Replacements in a minibinder against ribosomal protein bL21

The starting design was a 75-residue minibinder that laid its first and third helices against strands and adjoining loops of bacterial large ribosomal subunit protein bL21. Every structure and binding effect here was computed rather than measured.

Target sequence: MYAVVKTGGKQYRVSAGTKIKVEQLPVDVGAEVTLDQVLMIAEDGSVKLGTPLLSGAAVKAKVLSQGRGDKVNIFKMRRRKHYRKSQGHRQNFTELEITGIAG

Starting binder: GLSPEEADELFFARLETIYGYVLRGESRRAKRFTRRIMREVRASPEAESPAYQSRLRMLASVLRQIKEGEAARNQ

Backbone model:
């Protein structure tokens, strides 16, 4: 069983056990989240397409970690290497493990 | 050849491509691509395998949903 979910403006193809990094979510590590923007569910012999979303469909996930790019660390390394200032490349993210797909 | 896992990945990537056409309102292109994939699956030496028969059922389901969506929009 397989779903395409949308979160943070991006789409992810997931199954139970899949780990993804998504746009930061304000949820504590270890907590469960529900991704309710499900575009497609594919099973053996069947596909359900959203128009654009499947109503009643949900993907459950557990928050594994919260990550972020700390600009201070990049600036600190400048003393030994060429400094490269890059805004917009560093994104905070939430790592999720998919625990189930319902729809 | 592709491994069974790689072949599945390709097939699901194609489903996502079809769905992209549907979301952009390109129903004619979506139907044409779906039918092309169905022909490829039927022409395969593995066409009688459970995996390929499952793909054919999935593609038929997708084609039906595209046609139903078209009918709804034309009302």
């Amino acid at each position: 069983m397989y779903a395409v979910v949308k979160t943070g403006g991006k789409q992810y193809r997931v199954s139970a056990g899949t780990k993804i990094k998504v746009e930061q979510l304000p949820v504590d590590v270890g907590a469960e989240v529900t991704l309710d923007q499900v575009l497609m569910i594919a099973e053996d012999g069947s596909v359900k397409l959203g128009t654009p979303l499947l109503s009643g469909a949900a993907v459950k996930a557990k928050v594994l970690s919260q990550g972020r790019g700390d600009k201070v660390n990049i600036f600190k390394m400048r003393r030994r290497k060429h400094y490269r200032k890059s805004q917009g490349h560093r994104q905070n993210f939430t790592e999720l493990e998919i625990t189930g797909i319902a729809g | 050849g592709l491994s069974p896992e790689e072949a599945d990945e390709l097939f699901f990537a194609r489903l996502e491509t079809i769905y992209g056409y549907v979301l952009r309102g390109e129903s004619r292109r979506a139907k044409r691509f779906t039918r092309r994939i169905m022909r490829e699956v039927r022409a395969s030496p593995e066409a009688e395998s459970p995996a390929y028969q499952s793909r054919l059922r999935m593609l038929a389901s997708v084609l039906r949903q595209i046609k139903e969506g078209e009918a709804a929009r034309n009302q």

On binder helix 1, E9 and E16 formed salt bridges with target R13, F12 rested on target Y2 and R13, and E16 also touched target V4. Further along, Y19 hydrogen bonded to the target backbone at L39, G50 and P52, and L23 leaned on target P52. On helix 3, S54, R57, M58, S61, V62 and Q65 followed the target segment from A42 to L49. In each trial, "the parent" means the best design up to that point.

1. Given Y19->I and S61->I, the variant was expected to fall far short of the parent in binding. Both original side chains had hydrogen bonded to the target backbone, S61 at target V47, which isoleucine's side chain cannot do. The variant could not be placed reliably on the target, so its contacts were unknown, and neither replacement could be blamed alone.

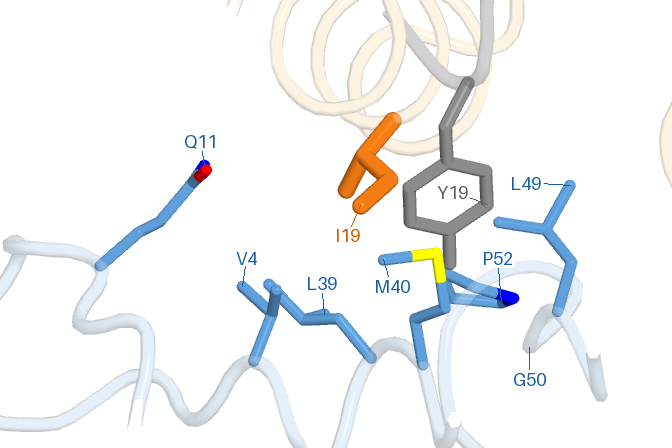
Y19->I near target V4, Q11, L39, M40, L49, G50 and P52, with the old side chain gray, the new one orange and target residues blue. Only one of the repeated predictions is pictured each time, with dashes for its possible hydrogen bonds; some don't hold up in repeat predictions, and the text doesn't count them.

2. With A13->N in helix 1, the binder was predicted to bind better. Alanine had only grazed target R13, whereas the longer, polar asparagine hydrogen bonded to it, a likely source of the gain. This variant became the parent.

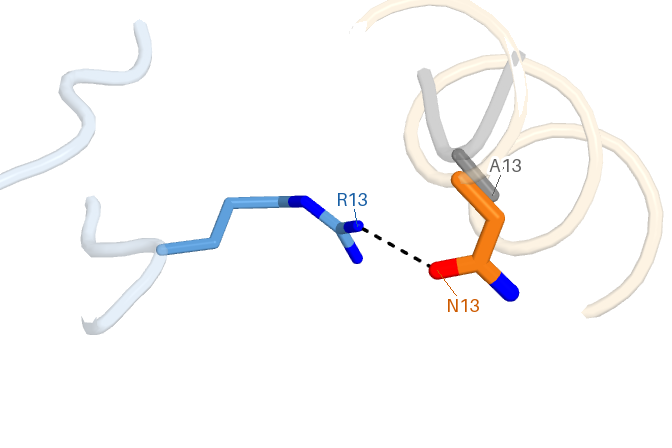
A13->N beside target R13.

3. For S54->A in helix 3, modelled binding deteriorated relative to the parent. Serine had hydrogen bonded to target D44 and the backbone of target G45, while alanine kept just a faint contact with that glycine. Removing the hydroxyl probably loosened the hold on this loop, and S54 stayed.

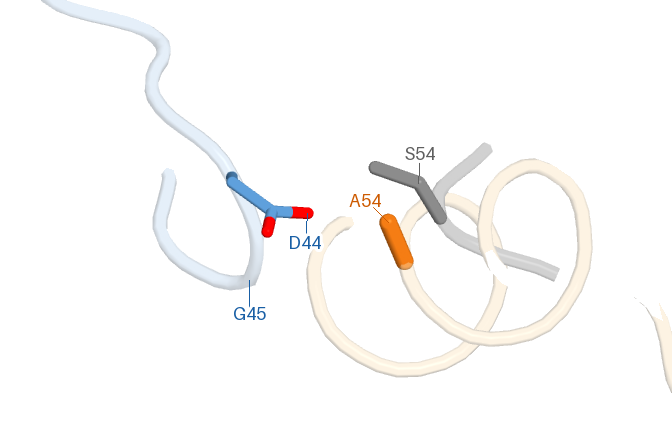
S54->A beside target D44 and G45.

4. The model estimated that Y19->H boosted binding. Of tyrosine's backbone hydrogen bonds, histidine kept only the one to target G50, but it added target M40 to the packing against L39, L49 and G50. Binder L15 also reached target M40, while S54 lost its bond to target G45 and Q65 its packing against target L49. The smaller ring may have fitted this parent more snugly, though the mixed contacts left that uncertain. H19 was carried forward.

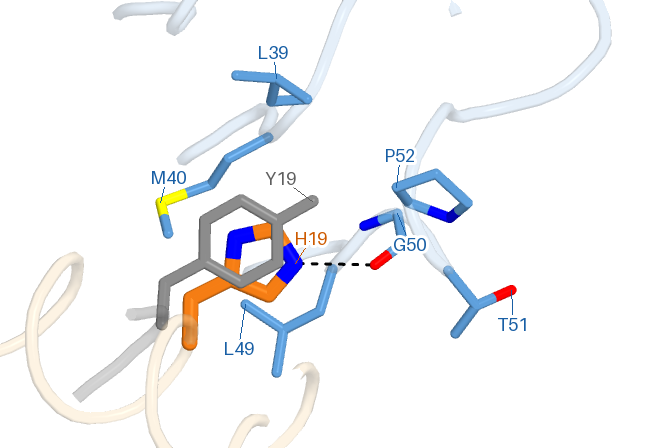
Y19->H among target L39, M40 and L49 through P52.

5. Given E16->M and S54->N, the variant was expected to surpass the parent in binding. Methionine gave up the salt bridge to target R13, kept target V4 and added target M40, a hydrophobic pair suited to its flexible, nonpolar chain. Asparagine lay against target D44 instead of hydrogen bonding to it, and bonded to the backbone of target G45. Binder F12 gained target V4, while the N13 bond to target R13 and an R57 salt bridge to target D44 disappeared. Both replacements were kept, their separate contributions unknown.

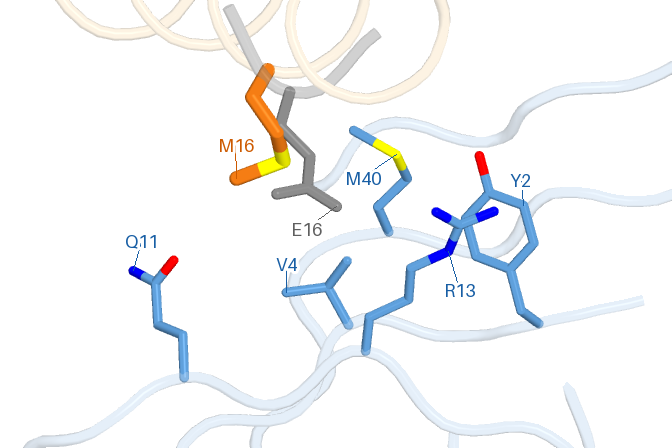
E16->M with target Y2, V4, Q11, R13 and M40.

6. With H19->R in place, the binder was predicted to bind better. Histidine had bonded only to target G50, whereas arginine reached the target backbone at L39, G50 and P52, at the cost of packing against M40 and L49. Binder V22 also met target T51. A long side chain ending in several hydrogen bond donors plausibly suited these backbone carbonyls. R19 entered the parent.

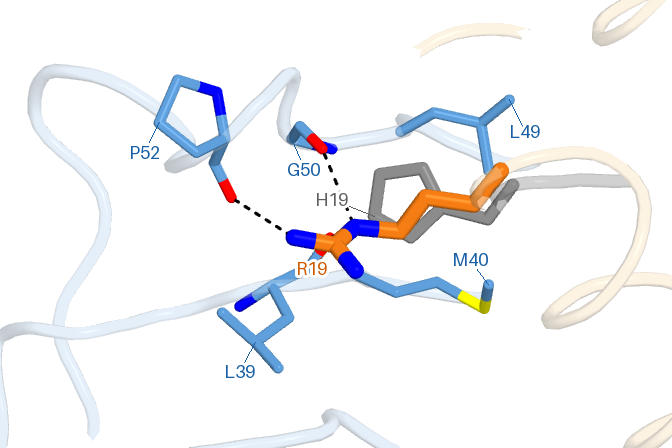
H19->R with target L39, M40, L49, G50 and P52.

7. For R19->L with S61->L, computed binding deteriorated sharply. Both positions lost their backbone hydrogen bonds, leaving L19 against target V4, L39, M40 and L49, and L61 against target S46 and V47. The binder shifted: M16 traded target M40 for Q11, L23 traded target T51 for K6, V22 left target T51, and M58 met target Y2. The new packing apparently could not make up for the lost polar anchors, and the pair was dropped.

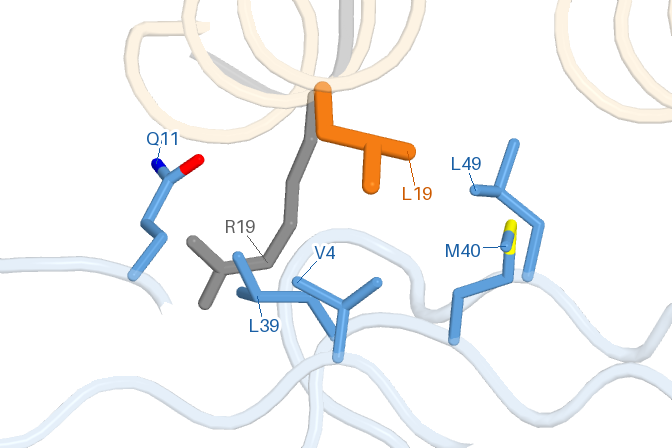
R19->L near target V4, Q11, L39, M40 and L49, with the old binder laid onto the new pose.

8. The model estimated that F12->W with L23->I diminished binding. Tryptophan kept phenylalanine's contacts with target Y2, V4 and R13 and added M40 and A42, while isoleucine touched target T51 and P52 as leucine had. The contacts did not explain the loss or show which replacement caused it. Neither was kept.

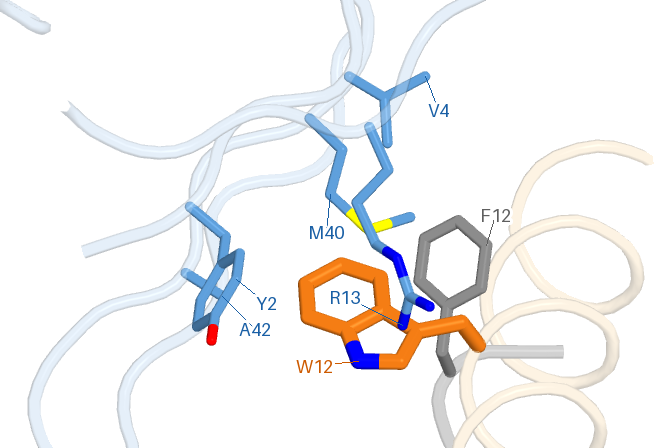
F12->W among target Y2, V4, R13, M40 and A42.

9. Given M16->D, the variant was expected to bind far more weakly than the parent. Methionine had covered target V4 and M40, but aspartate merely brushed target Q11. Binder R19 gained a bond to target Q11 and lost its bond to target L39, F12 left target V4, and D8 lost a salt bridge to target R13. A short, charged side chain was probably a poor match for this hydrophobic patch, so M16 stayed.

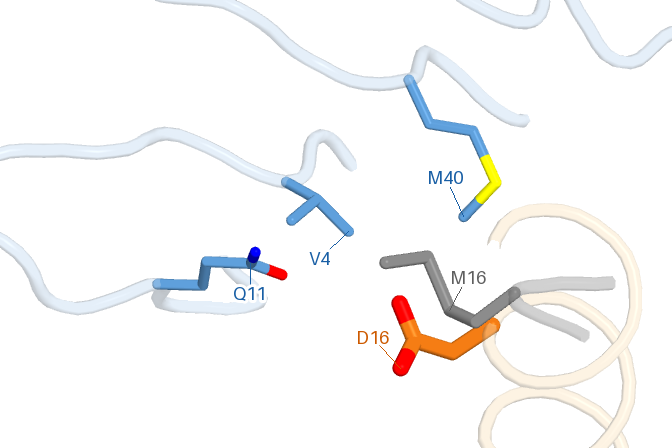
M16->D near target V4, Q11 and M40.

10. With R19->Y, the binder was predicted to bind about the same. Tyrosine kept only the backbone bond to target P52, but lay against target L49 and G50 as well as L39. Binder V22 lost target T51. Ring packing may have offset the missing bonds, and R19 remained. Since histidine had beaten tyrosine and arginine had beaten histidine, the tie suggested either an influence of the intervening replacements at 16 and 54 or imprecision in the predictions.

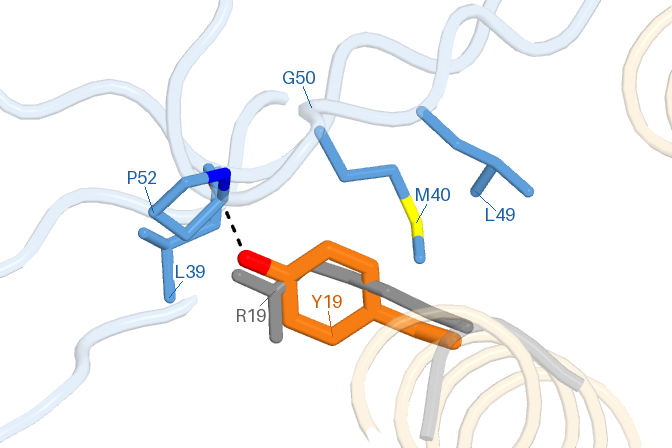
R19->Y with target L39, M40, L49, G50 and P52.

11. For F12->Q, modelled binding declined relative to the parent. Glutamine still touched target Y2 and R13 and even hydrogen bonded to that tyrosine, but it lost target V4. The new bond seemingly counted for less than the phenyl ring's nonpolar packing, and F12 was retained.

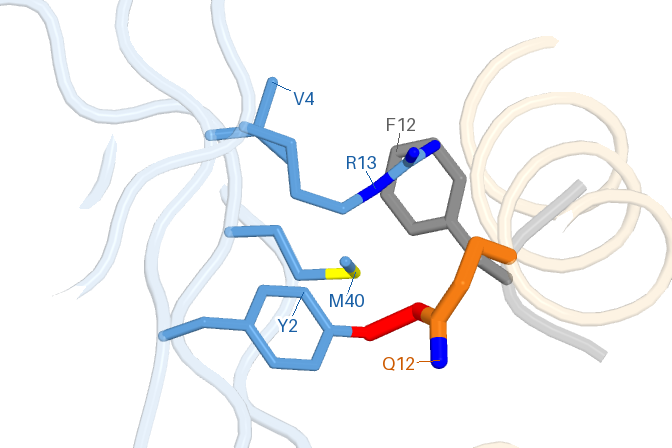
F12->Q beside target Y2, V4, R13 and M40.

12. The model estimated that M58->I in helix 3 greatly diminished binding. Isoleucine kept methionine's contacts with target G45 and V47 and added S46, while binder R19 lost its bond to the backbone of target L39. A stiffer, branched side chain may have altered how the helices sat, but the local contacts did not explain so large a drop. M58 stayed.

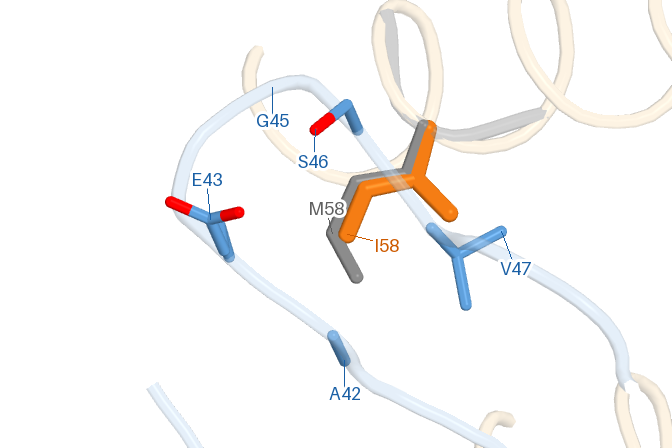
M58->I near target A42, E43, G45, S46 and V47.

13. Given R19->A, binding was expected to fall far below the parent's. Alanine made none of arginine's backbone bonds and scarcely reached target M40 and L49. Binder M16 also lost target M40, and V22 lost target T51. A methyl group was presumably too small to hold this part of the interface together, and the variant was set aside.

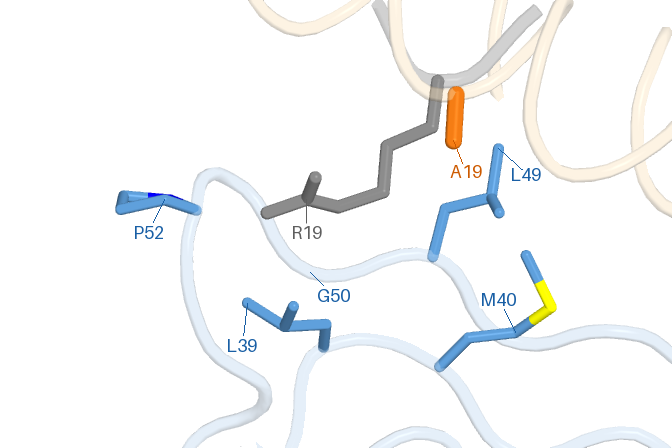
R19->A with target L39, M40, L49, G50 and P52.

14. With R19->Q in place, the binder was predicted to bind much worse. Glutamine preserved the backbone bonds to target L39 and G50 but missed P52, and its packing moved from target L39 to L49. Binder V22 left target T51. Shorter reach may have mattered, but histidine had also missed target P52 when it beat tyrosine, so that bond was not a full explanation. R19 stayed.

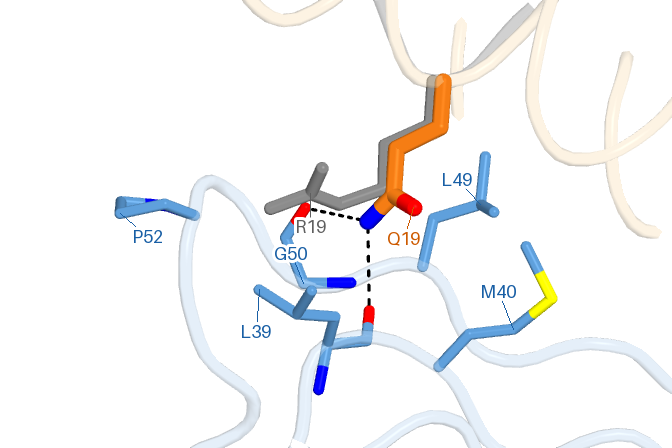
R19->Q with target L39, M40, L49, G50 and P52.

15. For V22->Q in helix 1, computed binding was essentially unchanged. Valine's contact with target T51 became a glancing one with glutamine, and binder D8 lost its salt bridge to target R13. Neither interaction appeared to contribute much, and the parent kept V22.

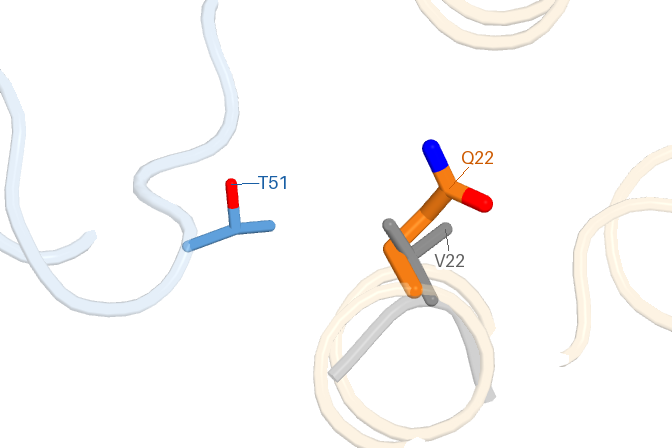
V22->Q beside target T51.

16. The model estimated that R19->L alone diminished binding. Leucine rested against target L49 with none of arginine's backbone bonds, while binder M16 lost target M40 and both V22 and L23 lost target T51. The drop was smaller than in trial 7, suggesting that S61->L had added to the damage there. The parent was unchanged.

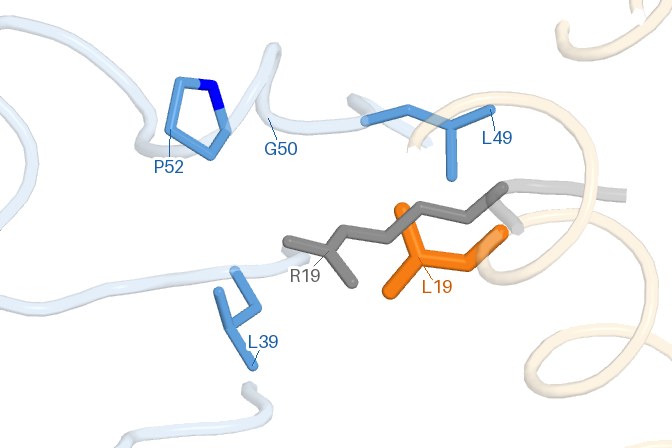
R19->L with target L39, L49, G50 and P52.

17. Given R19->M, the variant was expected to fall far short of the parent in binding. Methionine lay against target L39, M40 and L49 but formed no backbone bonds, and binder M16, V22 and L23 lost the same contacts as in trial 16. Nonpolar packing again seemed insufficient here, although the contacts did not show why methionine fared worse than leucine. R19 was retained.

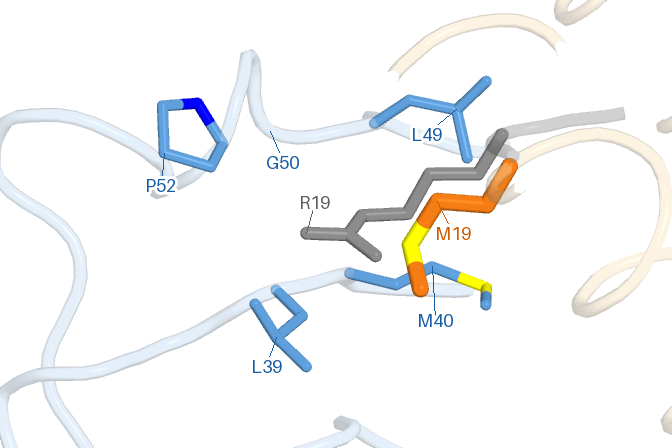
R19->M with target L39, M40, L49, G50 and P52.

The best design overall came from trial 6 and differed from the start by A13->N, E16->M, Y19->R and S54->N. It was predicted to bind far better than the starting design, with a confidently modelled interface.

Final binder: GLSPEEADELFFNRLMTIRGYVLRGESRRAKRFTRRIMREVRASPEAESPAYQNRLRMLASVLRQIKEGEAARNQ

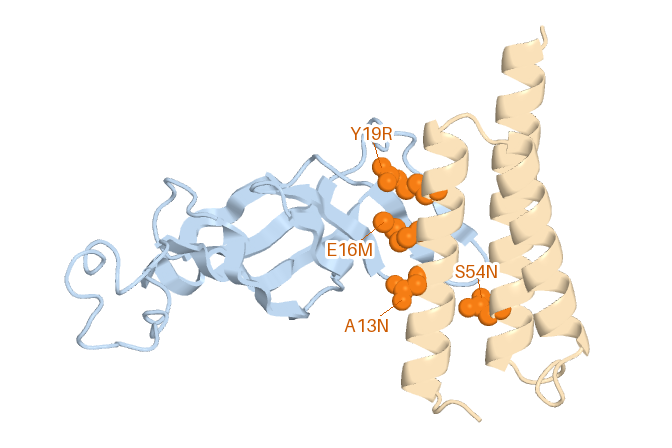
The whole final complex, with the target pale blue, the binder pale orange and the side chains that differ from the start as orange spheres.

Against this target, the predictions favored hydrogen bonds to exposed backbone combined with nonpolar cover for target V4 and M40. Binder position 19 did best with arginine or tyrosine, whose flat, polar ends bonded to the target loop from G50 to P52 while the side chains lay against target L39. Histidine shared those traits and helped in an earlier parent, whereas alanine, leucine, methionine and even hydrogen bonding glutamine were disfavored. Nearby, the predictions preferred phenylalanine to glutamine at binder 12, and strongly preferred methionine to aspartate at 16. Binder E9 paired with target R13, and asparagine at binder 13 helped when introduced, although its bond did not persist. Position 22 tolerated glutamine.

On helix 3, the predictions favored a small hydrogen bonding side chain, serine or asparagine, at 54 beside target D44 and G45, and methionine over isoleucine at 58. Binder S61 and Q65 bonded to the target strand around V47, though S61 was never replaced alone and Q65 was untested. The main thing to avoid was trading a backbone hydrogen bond donor at 19, 54 or probably 61 for a purely nonpolar side chain, even one that touched more of the target.